Interviewer: Which surface of the target, a tropomodulin-2-like protein from Anneissia japonica, does this 80-residue minibinder cover?

The target sequence is MEPENNLDVDKALKQVQENDPELTSLNMNNIKNIPIPTLISLSEALHKNTHLKTLSMASTDLTDRIAKALGEAIEANTALTCLNLESNFITGTGIQAIMKALLNNETLSELRIANQ

The starting binder is MKFAVKHSEVGKIEAKTLKEAIEKLEKHPNLKTADGKKFVEALKKKLRIITVREKDLENFPELLEFFFDGKLPAVLKIED

Folding the sequences together gives this model.
Amino acid sequence: MEPENNLDVDKALKQVQENDPELTSLNMNNIKNIPIPTLISLSEALHKNTHLKTLSMASTDLTDRIAKALGEAIEANTALTCLNLESNFITGTGIQAIMKALLNNETLSELRIANQ
Amino acid sequence: MKFAVKHSEVGKIEAKTLKEAIEKLEKHPNLKTADGKKFVEALKKKLRIITVREKDLENFPELLEFFFDGKLPAVLKIED
């Protein structure tokens, strides 16, 4: 049974967009039904964010579209060191996008992409 | 649970611990070249860990393509 996550996703997105120095770890695990535009906006916000070190999105029903957006963000982002995408619905195309992004990223040291 | 490193000059190196996997890689005769030593040092310097299950490797063999040429110096952590 997955634990409940009471995160205010919209507030968290705004913090990432504003490059809030107090937000260094964001746990979105187990949150279902996040609107696609919100997930895309979060991925885009990561491009310029310099403070978020850990992003966890396990069991958030992610698919290849979001995985591709995250790949683009990873290529640009230099702050994120840990990314957890475990237990989603990412397939070969999304996995390739993430792995290809890692070829150009120097700072991500841990990626969990198990159980797809 | 195991750790693996893949490289075209050695194939696959597996161990039960990260330290063992890196030690096996450091001692491998096919990586004693200048290029092989650079790969090992890059792997140790960044120490990037990618965690999957064995079934993910079976379902998505394209994951392995990024490791085999030494293009992505990273360690696979294989759970199950």

Designer: It covers a helix bearing Ile95, Met99, Leu102 and Leu103, and the neighbouring strand and loops from Ser109 to Gln116. The binder's third strand pairs with that strand, while its fourth helix lies against the target helix. Every residue we mention numbered above 80 is the target's. All structures and outcomes here are computed predictions, with nothing measured in a laboratory. Each candidate is built on, and compared with, the best design so far, called the reference.

Interviewer: How does T51D fare?

Designer: It ranks lower. Thr51, on the pairing strand, makes backbone hydrogen bonds to target Leu111, Ile113 and Ala114. Aspartate keeps them but brings negative charge near Glu86 and Glu110, which probably repel it. Binder Glu79 also loses its salt bridge to Arg112.

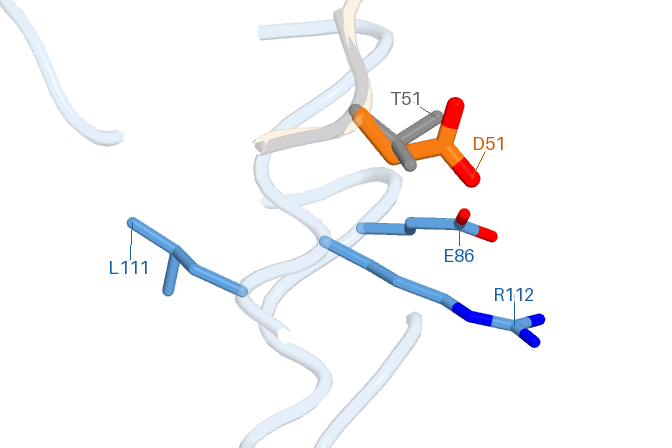
T51D near Glu86, Leu111 and Arg112, with the old side chain gray, the new orange and target residues blue. Dashes in these pictures mark polar contacts in a single prediction; the description keeps to bonds found in a majority of the models.

Interviewer: What about F60S+K71R+E79D?

Designer: This candidate ranks lower too. Loop residue Phe60 covers target Thr91, Gly92, Ile95 and Gln116, whereas serine only grazes Ile95. Arg71 settles against Leu103, and Asp79 keeps the Arg112 salt bridge. Losing the aromatic ring is the likeliest cost, though that change isn't isolated.

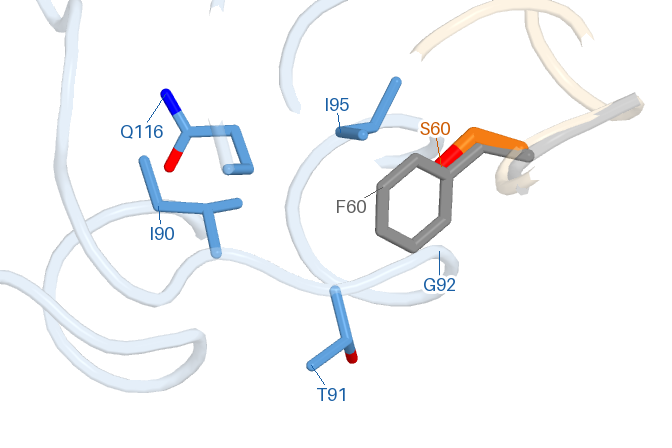
F60S beside target Thr91, Gly92, Ile95 and Gln116.

Interviewer: And R48L?

Designer: It ranks higher and becomes the reference. Arg48, on the pairing strand, hydrogen-bonds to target Leu102, Asn105 and Leu108. Leucine retains only the contact with Ser109, and binder Lys46 loses its salt bridge to Glu106. These losses don't explain the gain.

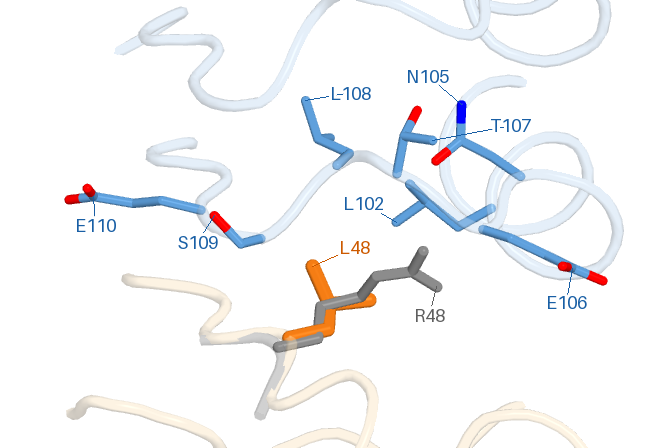
R48L among target Leu102, Asn105, Leu108 and Ser109.

Interviewer: What does L47G+V52I+F68L do?

Designer: The candidate ranks higher, so all three changes carry forward. On the pairing strand, the larger Ile52 rests against target Ile113, which valine hardly reaches. Position 47 still just brushes Ser109, and 68 has no lasting target contact. Binder Lys46 and Leu48 gain contacts with Leu102. Snugger packing may help, but no single change can take the credit.

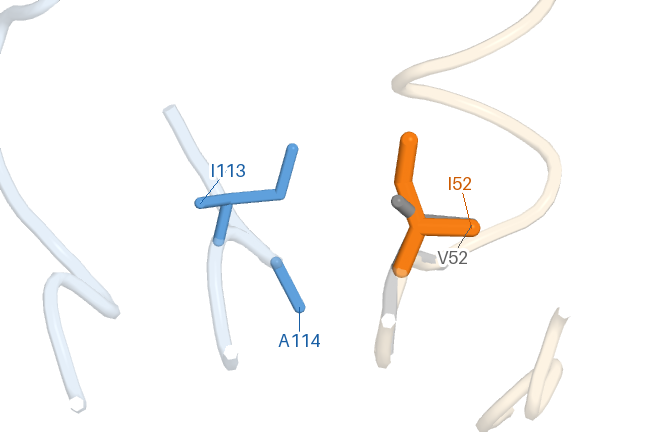
V52I next to target Ile113 and Ala114.

Interviewer: How about K6Y+R53K+L72F?

Designer: That ranks lower. Position 6 stays off the interface. Strand residue Arg53 lies against target Asn115, while lysine merely skims Ala114. In a binder loop, Phe72 adds Met99 to leucine's contacts with Leu102 and Leu103, but Leu48 slips off Leu102. Which change is responsible remains unclear.

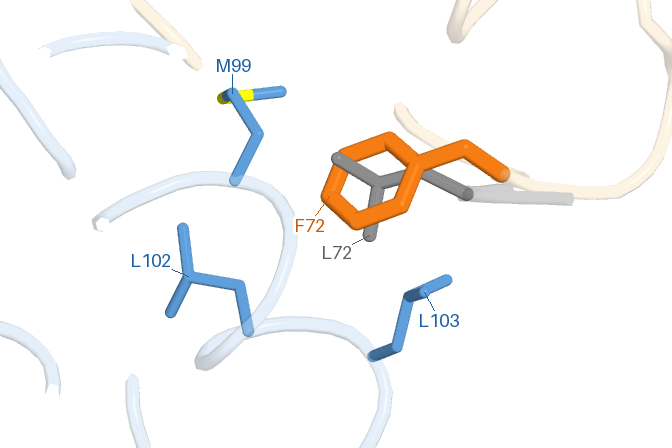
L72F facing target Met99, Leu102 and Leu103.

Interviewer: And R53L+L72Y+E79R?

Designer: It ranks far lower. Leu53 touches target Ala114 and Asn115, and Arg79 forms a salt bridge with Glu86 in place of glutamate's with Arg112. Tyr72 leaves Leu102 and hydrogen-bonds to the Asn105 backbone, while binder Lys46 loses its bonds to both. Tyrosine may be displacing that lysine, though the other changes could contribute.

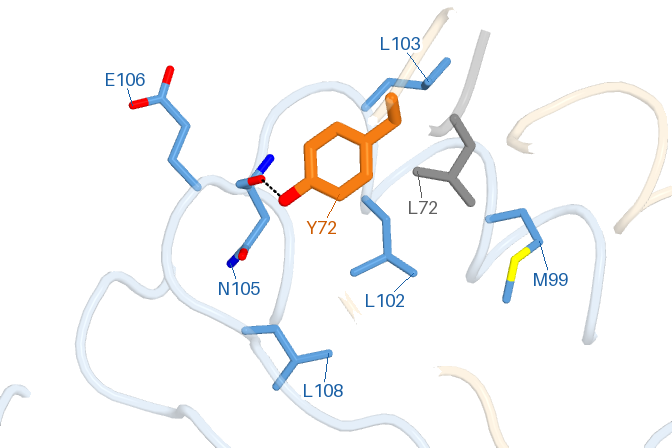
L72Y near target Leu102, Leu103 and Asn105.

Interviewer: What happens with D56S+F66I?

Designer: The pair ranks far lower. Asp56, in the third helix, hydrogen-bonds to the backbone of target Asn115 and Gln116; serine holds only Asn115. Phe66, in the fourth helix, spans Met99, Lys100 and Leu103; isoleucine reaches only Met99. Either smaller side chain could account for the drop.

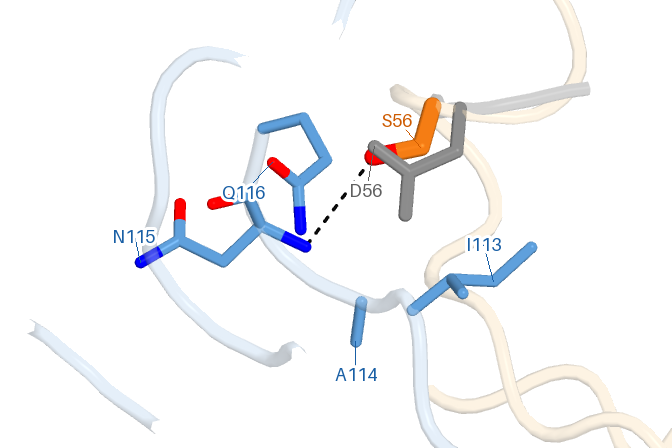
D56S beside target Ala114, Asn115 and Gln116.

Interviewer: Where does I50V+E62D land?

Designer: About level with the reference, which stays. On the pairing strand, Val50 keeps target Leu111 and Ile113 but loses Met99. In the fourth helix, the shorter Asp62 gives up Gln96. Neither lost contact seems essential.

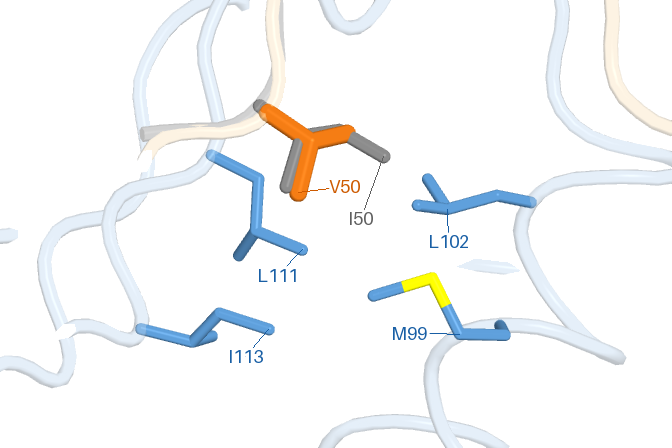
I50V among target Met99, Leu111 and Ile113.

Interviewer: And K38I+I52F+R53S?

Designer: The ranking is essentially unchanged, and these aren't kept. Position 38 is off the interface. Phe52 reaches target Ile95 as well as Ile113, while Ser53 largely lets go of Asn115 and binder Leu63 loses Met99. Gains and losses may cancel.

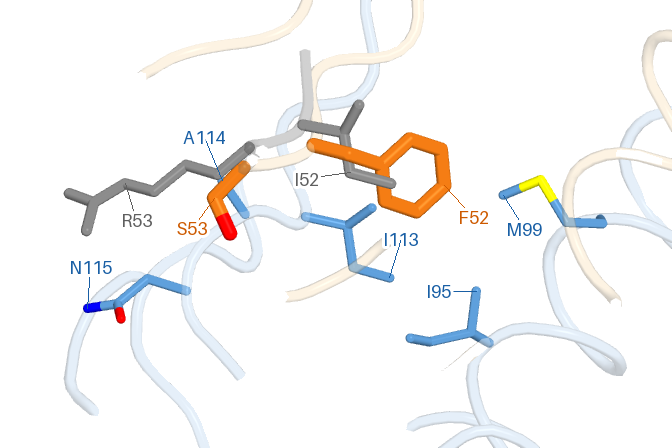
I52F+R53S near target Ile95, Ile113 and Asn115.

Interviewer: What does L72E do?

Designer: It ranks far lower. Leucine nestles against target Leu102 and Leu103, and glutamate scarcely meets either. A carboxylate is costly to bury against nonpolar side chains, which probably leaves this patch poorly covered. A new salt bridge from binder Arg53 to Glu86 doesn't compensate.

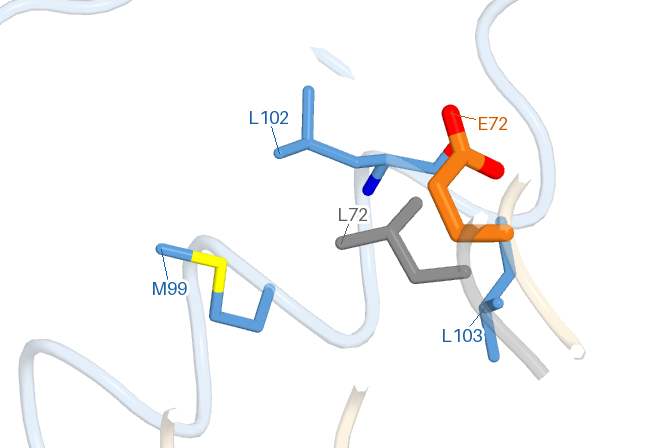
L72E facing target Leu102 and Leu103.

Interviewer: What about I50V alone?

Designer: It ranks about the same, so Ile50 stays. Isoleucine touches target Met99, Leu111 and Ile113, and here valine keeps only Leu111. Valine is still nonpolar and well suited to a strand, which may be enough.

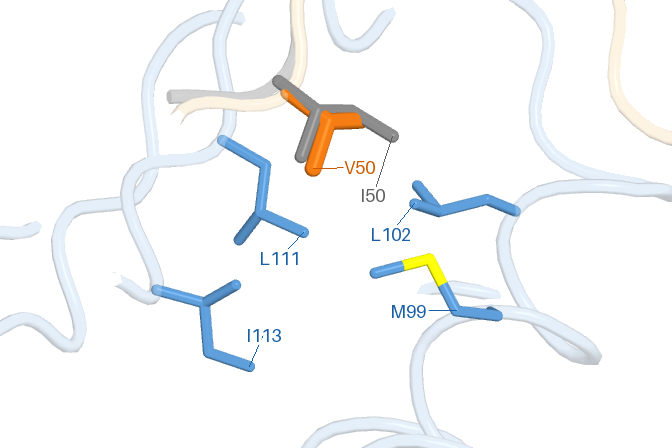
I50V beside target Met99, Leu111 and Ile113.

Interviewer: And I50T?

Designer: That one ranks far lower. Threonine keeps target Leu111 and Ile113 and loses Met99, while binder Lys46 and Leu48 come away from Leu102. Since threonine is about the size of valine, the likely problem is its hydroxyl in hydrophobic surroundings.

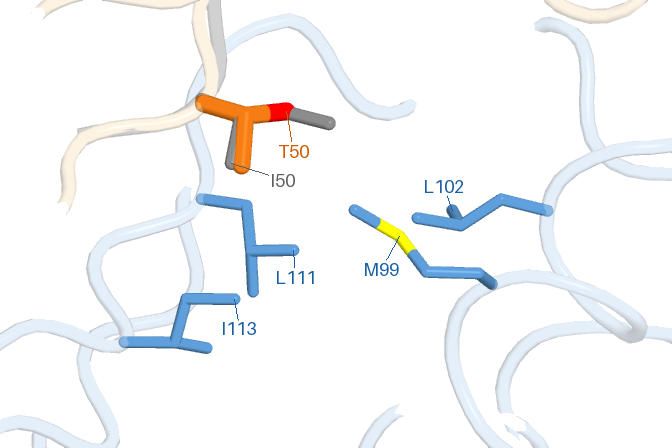
I50T among target Met99, Leu102, Leu111 and Ile113.

Interviewer: How does R53E+E62K+K77L compare?

Designer: It comes out far lower. Glu53 keeps target Asn115 and adds Ala114, Lys62 mostly withdraws from Gln96, and Leu77 removes a positive charge near Arg112. Elsewhere, binder Leu48 loses Leu102 and Asp56 loses its bond to Gln116. The contacts don't clearly explain so large a fall.

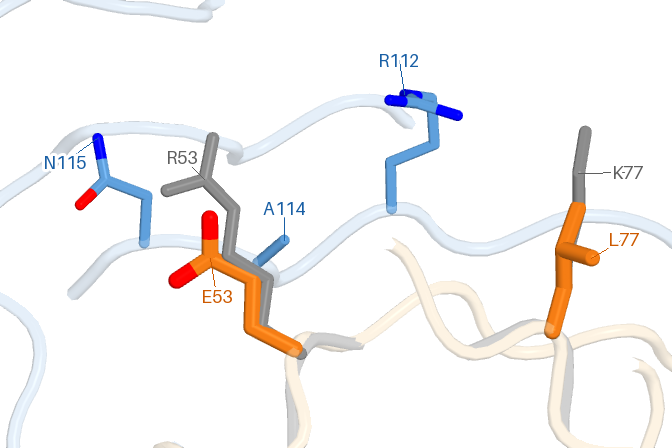
R53E+K77L near target Arg112, Ala114 and Asn115.

Interviewer: And I50S+R53K?

Designer: This candidate ranks far lower. The binder can't be placed reliably, so there are no new contacts to read. Replacing Ile50, which faces target Met99, Leu111 and Ile113, with polar serine is a plausible cause given the threonine result, but Lys53 may contribute.

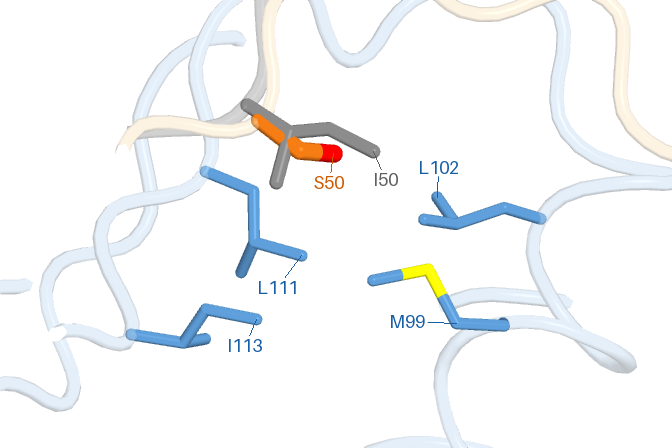
I50S with target Met99, Leu111 and Ile113.

Interviewer: What comes of D56W?

Designer: It ranks lower. Tryptophan spreads over target Ile90, Thr91, Gly92, Ile95 and Gln116, but forfeits aspartate's hydrogen bonds to the Asn115 and Gln116 backbone. Binder Phe60 also loses Thr91 and Ile95, so the new ring seems to compete for surface that is already covered.

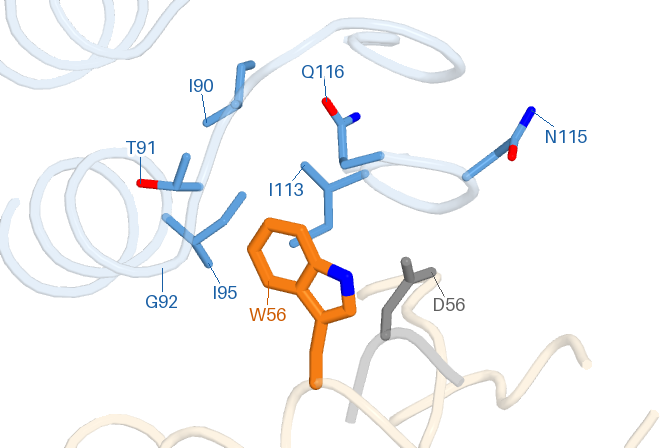
D56W near target Thr91, Ile95, Asn115 and Gln116.

Interviewer: How about K46I+G47A?

Designer: Together they rank far lower. Lys46, in the second helix, hydrogen-bonds to the backbone of target Leu102 and Asn105, where the target helix ends. Isoleucine's side chain can't do that and only brushes Leu108. Ala47 grazes Ser109 as glycine does. The lost bonds probably matter, though alanine may also restrict the loop.

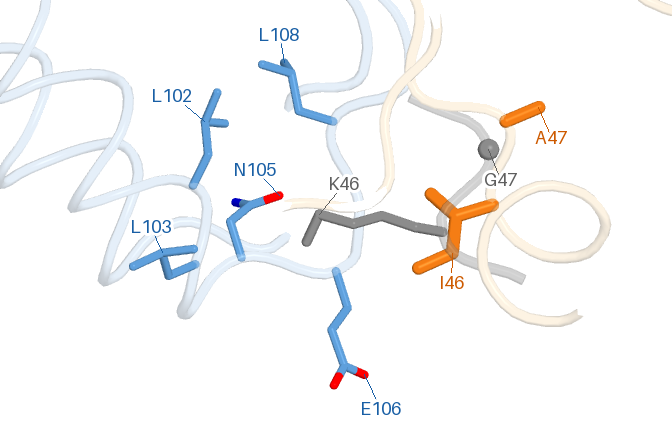
K46I+G47A beside target Leu102, Asn105 and Leu108.

Interviewer: And K6Y+K38P?

Designer: This ranks higher and is the new reference. Neither position holds a target contact before or after, and binder Leu63 loses Ile95, so the interface offers no explanation. Tyrosine in the first strand or proline in a loop might steady the binder's fold, but that is conjecture.

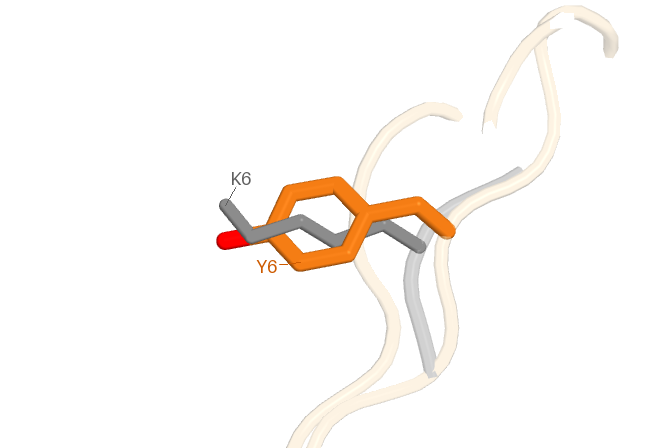
K6Y, with no target residue close enough to draw.

Interviewer: What does I50A do?

Designer: It ranks lower. In this reference Ile50 sits against target Met99 and Leu111, while alanine hardly reaches Leu111. A methyl group is nonpolar but probably too small to fill the space.

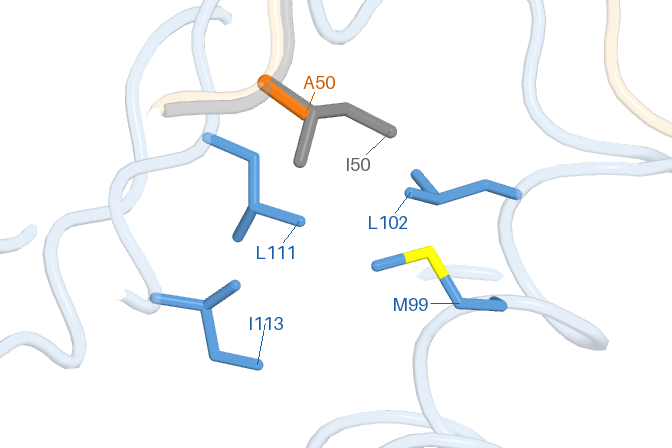
I50A facing target Met99 and Leu111.

Interviewer: Which design is best overall?

Designer: The one carrying K6Y+K38P+L47G+R48L+V52I+F68L. It ranks far higher than the start, and its interface is predicted with confidence.

Its sequence is MKFAVYHSEVGKIEAKTLKEAIEKLEKHPNLKTADGKPFVEALKKKGLIITIREKDLENFPELLEFFLDGKLPAVLKIED

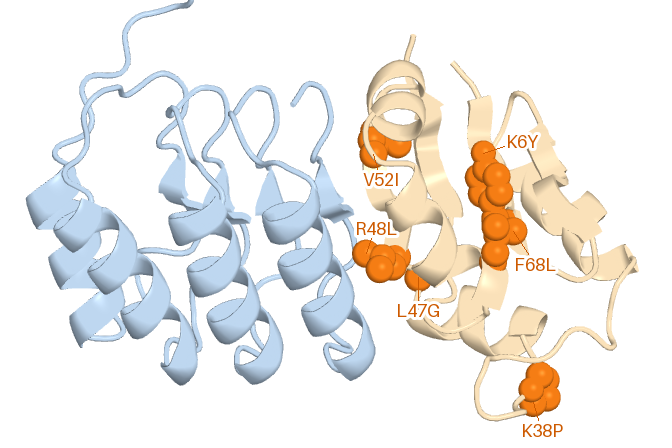
The final complex, with the target pale blue, the binder pale orange and side chains that differ from the start as orange spheres.

Interviewer: So what does this target want from a binder?

Designer: The predictions favor a paired strand, with binder Ile49 and Thr51 bonding to the target backbone between Ser109 and Ala114, and hydrophobic cover beside it. That means leucine over arginine at 48, isoleucine or valine at 50, and leucine at 72 against Leu102 and Leu103. Ile52 and the rings of Phe60 and Phe66 appear useful too, though that evidence comes from combined changes. At the edges, the predictions favor side chains that hydrogen-bond to target backbone: Asp56 and, less certainly, Lys46.

They disfavor a polar or tiny residue at 50, negative charge at 51 or 72, and a bulky ring at 56 that intrudes on the surface Phe60 covers.